Side-chain preferences of a nanobody modelled against a bacterial FCD domain-containing protein

The site on this FCD domain-containing protein is largely helical and chemically mixed, with aromatic and aliphatic side chains lying among amides and charged groups. A binder must cover the nonpolar surface without burying polar groups that have no partner. All structures and effects on binding described here are computed estimates that have not been tested by experiment.

Target sequence: MCIKTYNQLMQRQESFLRKHYLFEMLIFEIYNTLQSFSPSSLNTVELFSELSPFLKARISFIMHSQTDASDLFKTHEEIIKYVADLLADKIFSIHVKNGGYYYEQVEK

Starting nanobody sequence: QVQLQESGGGLVQPGGSLRLSCAASGSVLIILINGWYRQAPGKQREQVATIKLFGKTRYADSVKGRFTISRDNAKNTVYLQMNSLKPEDTAVYYCNAIYLPPSFRVGESWGQGTQVTVSS

The predicted pose of the binder on its target:
Amino acid sequence: MCIKTYNQLMQRQESFLRKHYLFEMLIFEIYNTLQSFSPSSLNTVELFSELSPFLKARISFIMHSQTDASDLFKTHEEIIKYVADLLADKIFSIHVKNGGYYYEQVEK
Amino acid sequence: QVQLQESGGGLVQPGGSLRLSCAASGSVLIILINGWYRQAPGKQREQVATIKLFGKTRYADSVKGRFTISRDNAKNTVYLQMNSLKPEDTAVYYCNAIYLPPSFRVGESWGQGTQVTVSS
Repeated sequence: MCIKTYNQLMQRQESFLRKHYLFEMLIFEIYNTLQSFSPSSLNTVELFSELSPFLKARISFIMHSQTDASDLFKTHEEIIKYVADLLADKIFSIHVKNGGYYYEQVEK
Repeated sequence: QVQLQESGGGLVQPGGSLRLSCAASGSVLIILINGWYRQAPGKQREQVATIKLFGKTRYADSVKGRFTISRDNAKNTVYLQMNSLKPEDTAVYYCNAIYLPPSFRVGESWGQGTQVTVSS
């Protein structure tokens, strides 16, 4: 996937999550979860399980009821991965290793 | 962009109480104050209490039953009510926030800390 096509997909994925009022909530919930479990590592299955019941139910409903969801996310774990990868890219203290995500402060 | 102001620290006797406040300000559109952390001399910073967007809370084992975290969304403020304080609660207490500016960028902010000292 070239950089232009990759960026277009990421923008569509963000727009989809915003359309369904999920983007900001998932950013906040996944960030908060990684911090609260620091320095323990969580994979996407564990991160999904730690979401509030409202977010879990909303994701499940959207994945089963929206025809354009499968073009952007194959599973709800891919939604979690999208948000967790964004956090790892943007937050210096968030790291990814072997499909697990963790928060660890690194002294400068 | 985001400024976090901690307040409410001080010196108390064992068994006493303090209420910490963390207020957020800035030009960003969306801010979530995540919770409280503390760092005692010679130790690593540790989580004390967190509060999720929908109100679910989590506490360190050492403070469960004594500390209560709460949020006032209208004031962009998070509180930590600390009761039955012990000398081992002595630390600098920090609050933490994540924020979303108008773009799809995301940022993290830490407060400067407020000293809590529990001593006879």

Numbering runs sequentially along each chain and follows no antibody scheme. Mutations are always in the binder, and each trial is built on and compared with the running best, initially the starting nanobody.

Trial 1 is Gly107Ser + Glu108Gln in CDR3. Gly107 grazes target Ile91, while Glu108 hydrogen-bonds to target Tyr31, Gln35 and Tyr103. The pair is predicted to weaken affinity greatly and is dropped. No reliable pose emerges. A neutral amide may accept those hydrogen bonds less well than a carboxylate, or serine may crowd the loop.

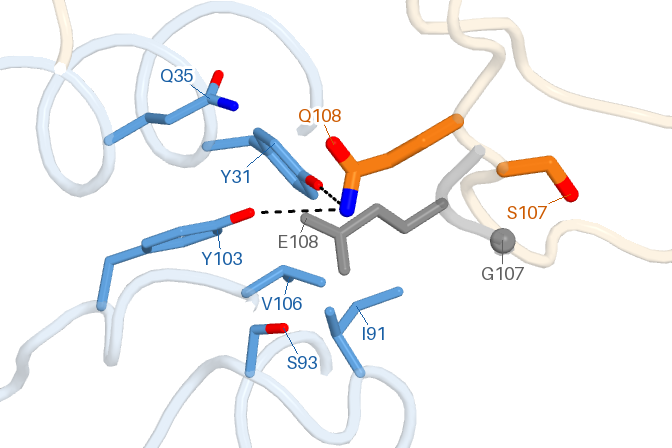
Gly107Ser + Glu108Gln near target Tyr31, Gln35 and Tyr103, with old side chains gray, new ones orange and target residues blue. Here and below, any dashes link polar atoms that lie close in one sampled model; the discussion ignores those that don't recur across predictions.

Trial 2 is Leu100Ile, at a CDR3 position resting on target Glu24 and Phe28. For this binder, the mutation is predicted to help binding, and it enters the running best. Isoleucine keeps both contacts and adds target Ile27, while binder Tyr37 picks up target Gln105. Branching nearer the backbone probably suits this helical surface.

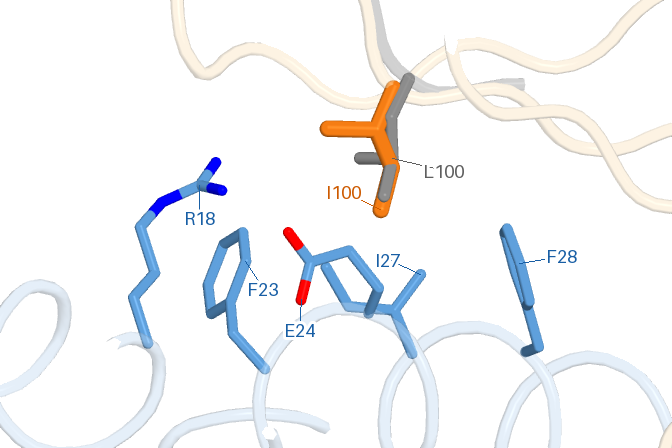
Leu100Ile with target Glu24, Ile27 and Phe28.

Trial 3 is Ile30Ala in CDR1, where isoleucine also lies against target Glu24 and Phe28. Modelling estimates sharply diminished binding, so Ile30 stays. The variant has no dependable placement. With the surrounding residues as they are, a methyl group may cover too little of the target's aromatic ring.

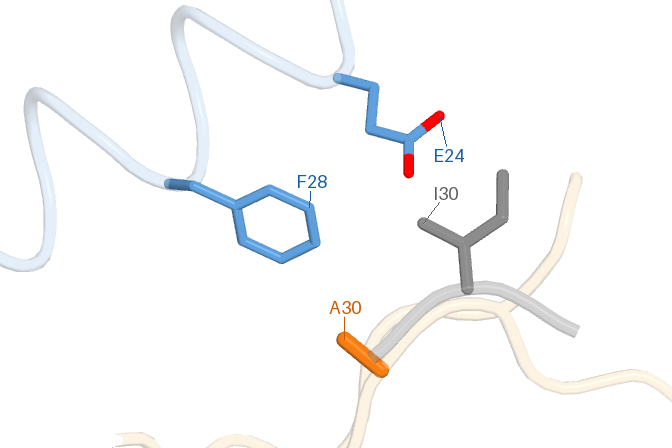
Ile30Ala beside target Glu24 and Phe28.

Trial 4 is Ile30Val + Ile31Val + Ile100Leu. Ile30 and Ile100 both meet target Glu24 and Phe28, Ile100 also reaches Ile27, and Ile31 only brushes Phe28. Predicted binding moves in neither direction, and the running best stands. Val30 keeps only target Phe28, Val31 has no lasting contact, and Leu100 gives up Ile27. The contacts do not explain why these losses cost so little.

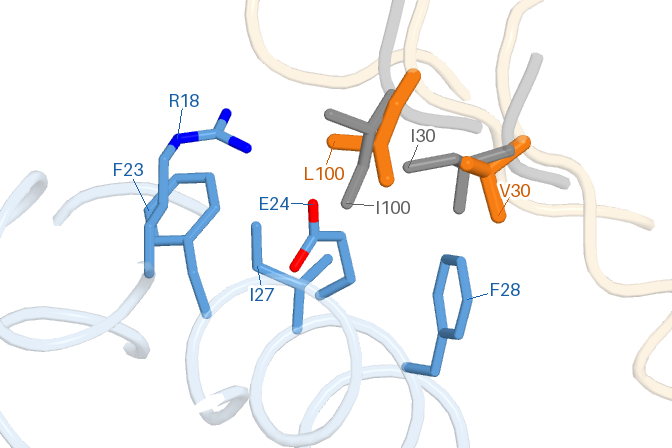
Ile30Val and Ile100Leu near target Glu24, Ile27 and Phe28.

Trial 5 is Leu32Ile + Phe54Ile + Phe104Asp. Leu32 touches target Phe28, the binder's Phe54 in CDR2 sits against target Ser52, Phe54 and Leu55, and Phe104 in CDR3 meets target Glu14. The set leaves a much weaker predicted binder and is discarded. Ile32 retains its contact, but Ile54 only skims target Glu29 and Ser52, Asp104 only skims Glu14 and Arg18, and binder Ile30 loses target Phe28. Removing two broad aromatic faces is a plausible cause.

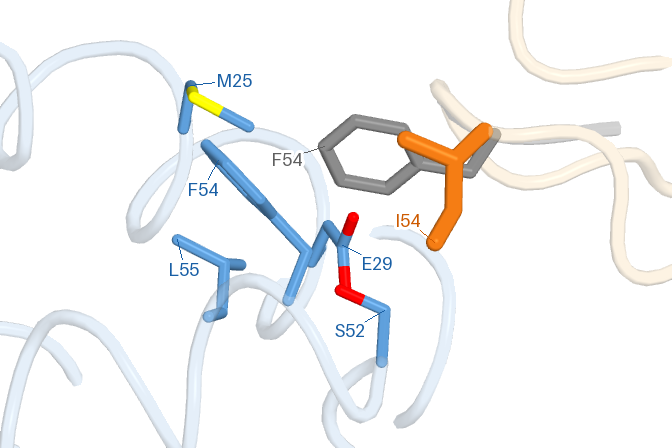
Phe54Ile with target Glu29, Ser52, Phe54 and Leu55.

Trial 6 is Ile30Ala + Val106Pro. Ile30 contacts target Glu24 and Phe28, and Val106 in CDR3 contacts target Lys90 and Ile91. The computed result is a large loss relative to the running best, which is unchanged. No credible pose is found. Ile30Ala alone does the same in this background, so little can be learned about the proline.

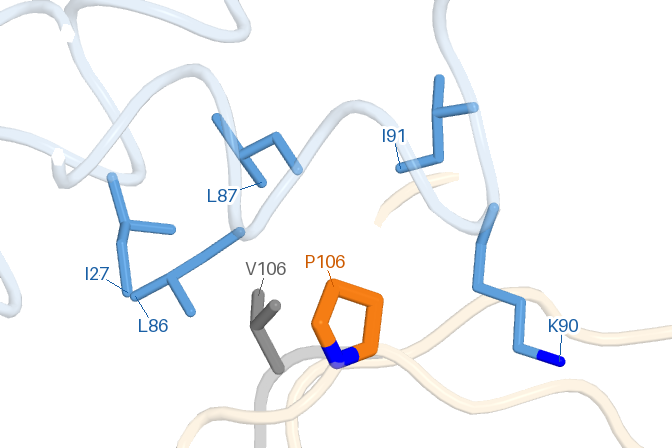
Val106Pro near target Leu87, Lys90 and Ile91.

Trial 7 is Leu53Thr, at a CDR2 position lying on target Met25 and Phe28. It is predicted to weaken affinity severely, and Leu53 is retained. The model cannot place the variant with confidence. Threonine is shorter and carries a hydroxyl, so it probably matches these nonpolar neighbours poorly.

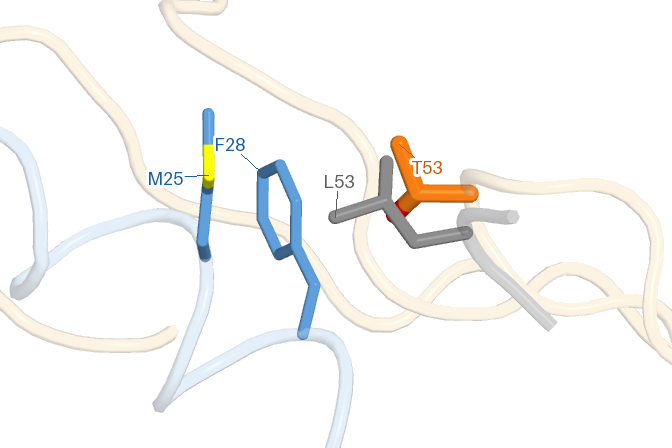
Leu53Thr laid onto the earlier design's pose, beside target Met25 and Phe28.

Trial 8 is Arg58Tyr + Phe104Gly. Arg58 in CDR2 touches target Ser36, and Phe104 touches target Glu14. For this binder, the pair is expected to hinder binding badly, and neither is kept. The pose becomes uncertain. Glycine removes a packing surface and may loosen CDR3, although the tyrosine could also be responsible.

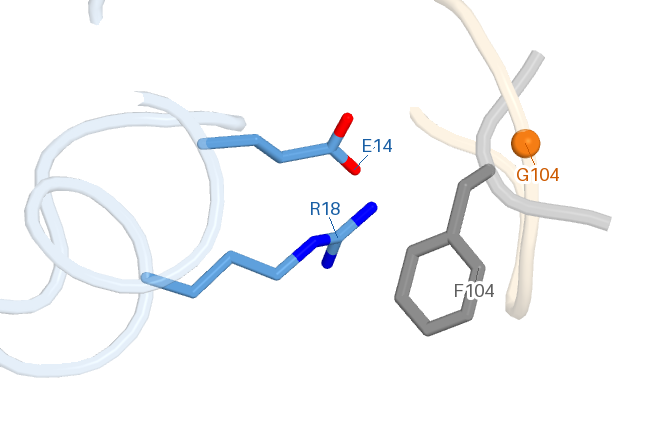
Phe104Gly laid onto the earlier design's pose, near target Glu14 and Arg18.

Trial 9 is Leu53Trp + Phe54Tyr + Ile98Leu. Leu53 covers target Met25 and Phe28, binder Phe54 meets target Ser52, Phe54 and Leu55, and Ile98 in CDR3 meets target Ile27, Phe28 and Tyr31. The model estimates greatly diminished binding, and the set is rejected. No trustworthy complex results. A bulky indole, an added hydroxyl or altered branching could each upset closely fitted nonpolar contacts.

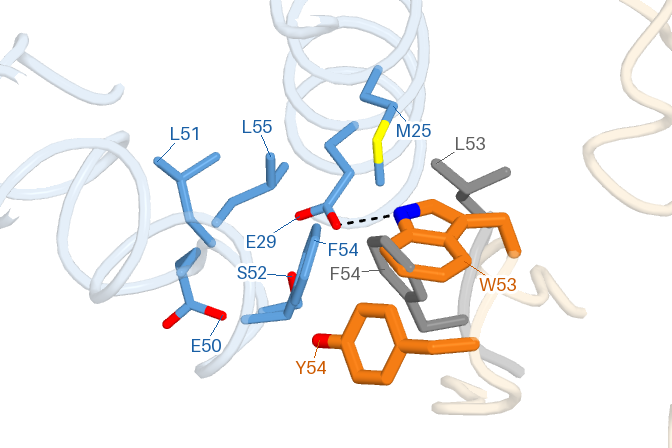
Leu53Trp and Phe54Tyr near target Met25, Ser52, Phe54 and Leu55.

Trial 10 is Ile51Val + Leu53Val + Asn96Asp. Ile51 in CDR2 grazes target Asn32, Leu53 contacts target Met25 and Phe28, and Asn96 in CDR3 hydrogen-bonds to target Tyr31 and Gln35. Predicted binding moves steeply downward, so the running best holds. Val51 and Asp96 preserve their contacts, whereas Val53 loses target Phe28. Short reach at position 53 would agree with the threonine result, but a partly buried charge at 96 may also contribute.

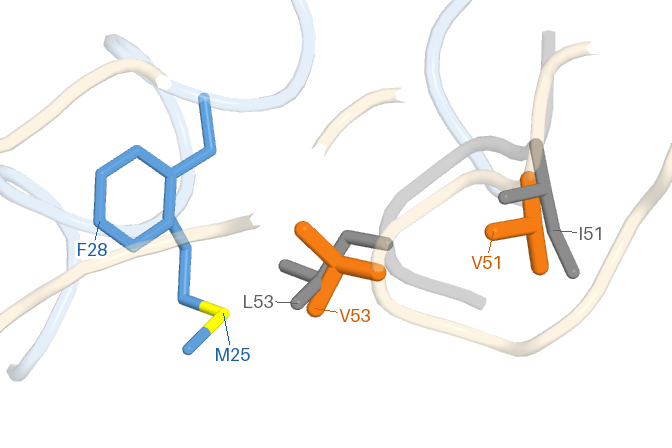
Ile51Val and Leu53Val with target Met25 and Phe28.

Trial 11 is Ile51Phe, replacing a residue in only glancing contact with target Asn32. It leaves a weaker predicted binder and is not adopted. The Phe51 backbone hydrogen-bonds to target Asn32 and nearby CDR2 residues gain contacts, but binder Ile30 loses target Phe28, Tyr37 loses target Gln105, and Gln47 loses its bond to the target's Gln35 backbone. The ring may shift the binder unfavorably without adding packing of its own.

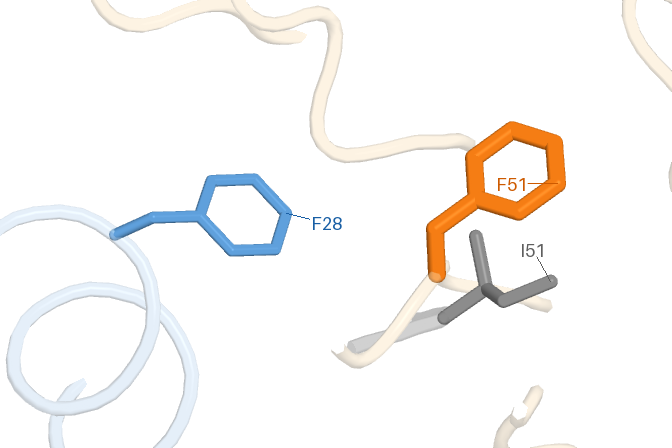
Ile51Phe with target Phe28.

Trial 12 is Ile30Ala + Ile31Val + Ile98Val. Ile30 contacts target Glu24 and Phe28, Ile31 brushes Phe28, and Ile98 lies on Ile27, Phe28 and Tyr31. The computed result is a gain over the running best, and all three are carried forward. Ala30 and Val31 keep their predecessors' contacts, Val98 gives up target Ile27, and the salt bridge from binder Lys52 to target Glu29 is among the losses elsewhere. The contacts do not account for the gain. Since Ile30Ala alone is strongly disfavored, trimming these residues together may let the binder settle closer around target Phe28.

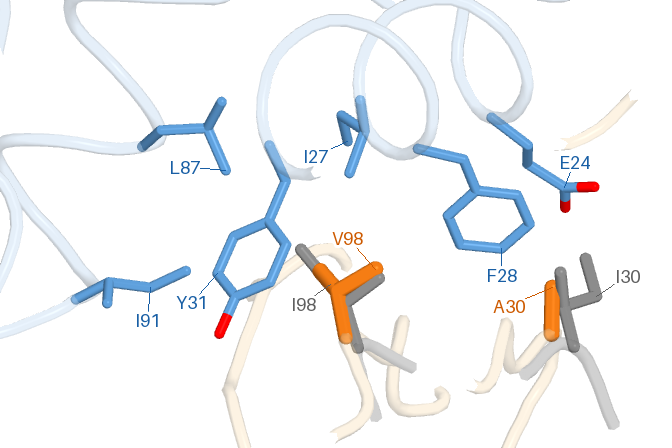
Ile30Ala and Ile98Val near target Glu24, Ile27, Phe28 and Tyr31.

Trial 13 is Val106Leu + Gly107Ala. Val106 now rests on target Leu87 and Lys90, and Gly107 grazes target Ile91. The pair is predicted to weaken affinity markedly and is set aside. There is no convincing pose. Both mutations add bulk where room may be scarce, and this stretch of CDR3 may depend on glycine's backbone freedom.

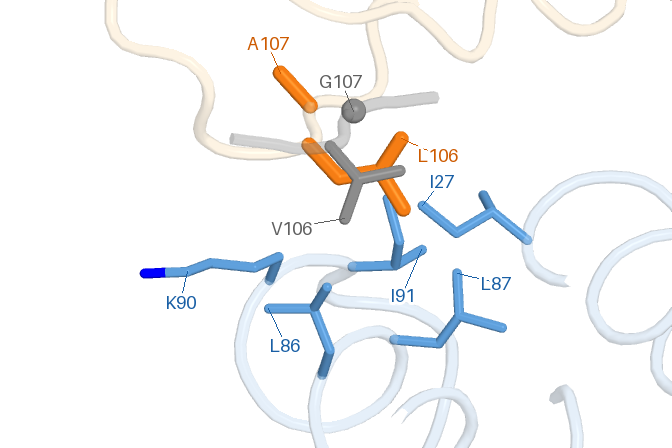
Val106Leu and Gly107Ala near target Leu87, Lys90 and Ile91.

Trial 14 is Asn34Ile + Thr50His + Asn96Phe. Asn34 in CDR1 hydrogen-bonds to target Asn32, Thr50 in CDR2 to target Ser36, and Asn96 to target Tyr31 and Gln35, with both asparagines also touching Tyr31. For this binder, the set is expected to hinder binding heavily, and it is dropped. The placement is unresolved. Nonpolar replacements for the amides probably strand the target's polar groups, though no single mutation can be blamed.

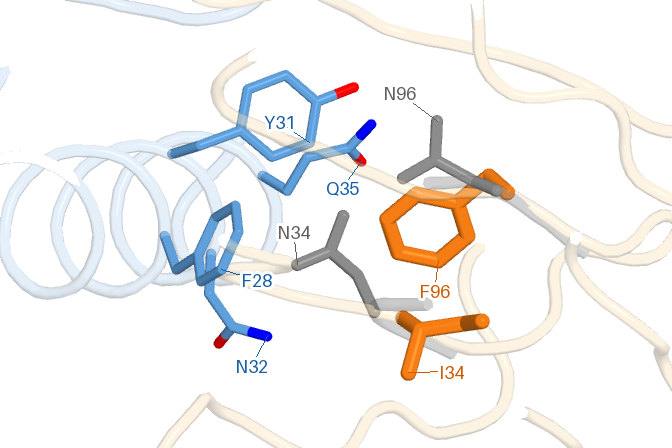
Asn34Ile and Asn96Phe laid onto the earlier design's pose, near target Tyr31, Asn32 and Gln35.

Trial 15 is Leu32Phe, at a CDR1 position bordering target Phe28. The model estimates essentially unchanged binding, and Leu32 stays. Phe32 makes the same contact, and binder Trp110 gains a hydrogen bond to target Tyr103. The position apparently has room for a ring but gains little from one.

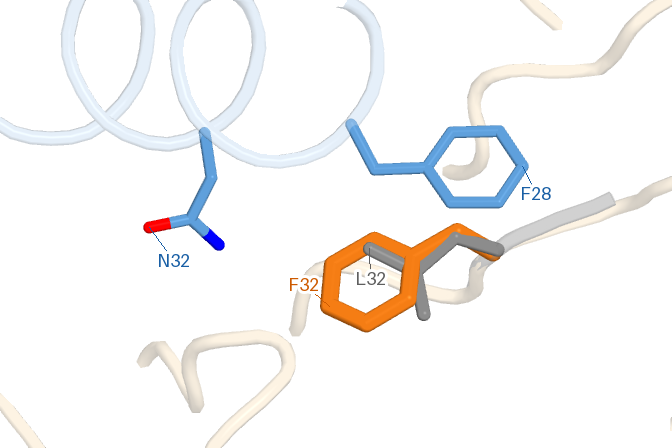
Leu32Phe with target Phe28 and Asn32.

Trial 16 is Pro101Ala + Val106Pro in CDR3. Pro101 has no persistent target contact, and Val106 touches target Leu87 and Lys90. Predicted binding moves upward, and both mutations join the running best. Ala101 stays clear of the target, while Pro106 extends its contacts to target Ile27 and Leu86. Binder Phe104 also gains target Phe23, Arg105 gains Lys90, and Trp110 bonds to Tyr103. Relocating the proline may reshape the loop to suit this nonpolar patch, so the credit belongs to the pair.

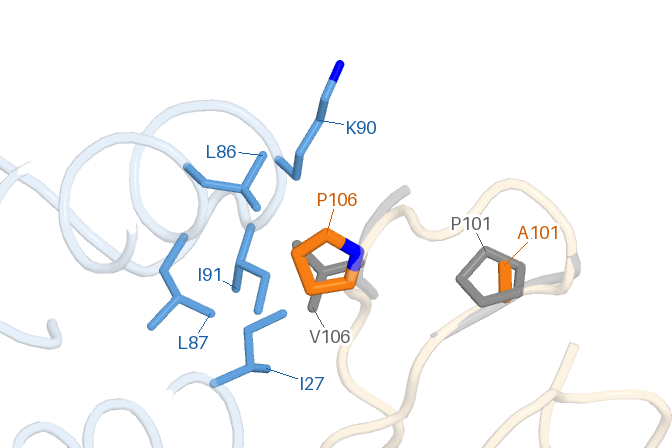
Pro101Ala and Val106Pro with target Ile27, Leu86, Leu87 and Lys90.

Trial 17 is Pro106His, replacing the ring that sits among target Ile27, Leu86, Leu87 and Lys90. It leaves a far weaker predicted binder, so proline remains. His106 reaches target Phe23 but loses Ile27 and Leu87, while binder Phe104 comes away from target Arg18 and Phe23, and Arg105 from Lys90. The larger, polar imidazole probably fits poorly and displaces the adjoining loop.

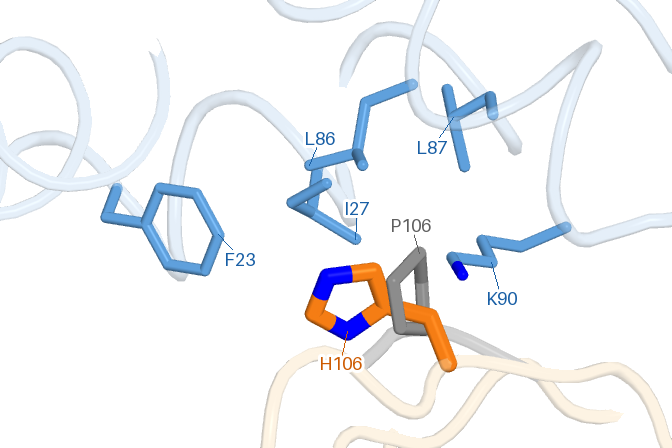
Pro106His with target Phe23, Ile27, Leu86, Leu87 and Lys90.

Trial 18 is Asn96Leu + Phe104Gln. Asn96 hydrogen-bonds to target Tyr31 and Gln35, and Phe104 lies against target Arg18 and Phe23. The computed result is a large loss relative to the running best, and the pair is discarded. The nanobody docks differently, with Leu96 on target Phe92 and Val96, and Gln104 at target Gln35. Losing a polar anchor and an aromatic contact together probably undermines the original pose.

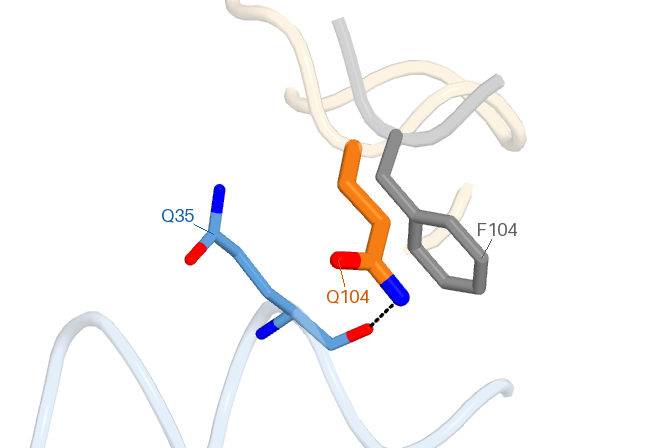
Phe104Gln beside target Gln35, with the old binder laid onto the new pose.

The best design overall comes from trial 16 and carries Ile30Ala + Ile31Val + Ile98Val + Leu100Ile + Pro101Ala + Val106Pro. It has a confidently modelled interface and is predicted to bind far better than the starting nanobody.

Final nanobody sequence: QVQLQESGGGLVQPGGSLRLSCAASGSVLAVLINGWYRQAPGKQREQVATIKLFGKTRYADSVKGRFTISRDNAKNTVYLQMNSLKPEDTAVYYCNAVYIAPSFRPGESWGQGTQVTVSS

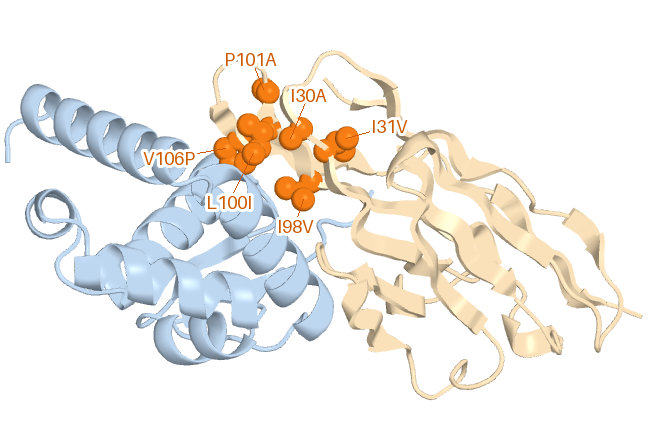
The whole final complex, with the target pale blue, the binder pale orange and side chains that differ from the start as orange spheres.

For this target, the predictions favor closely fitted nonpolar side chains around its Ile27 and Phe28: isoleucine at binder position 100, leucine or phenylalanine at 32, and Ala30 when accompanied by Val31 and Val98. They favor binder Leu53 against target Met25, and a compact Pro106, introduced with Ala101, against target Ile27, Leu86, Leu87 and Lys90. They also favor keeping the binder's aromatic Phe54 and Phe104, its flexible Gly107, and the polar Asn34, Asn96 and Glu108 that serve target Tyr31, Asn32, Gln35 and Tyr103, although these positions are only varied in combinations.

The clearest changes to avoid are phenylalanine at binder position 51, threonine at 53, histidine at 106 and shortening Ile30 to alanine on its own. Combinations that strip the aromatic rings or replace the hydrogen-bonding amides with nonpolar groups are also disfavored. Throughout, the predictions reward side chains that fit their neighbours more than side chains that are simply larger.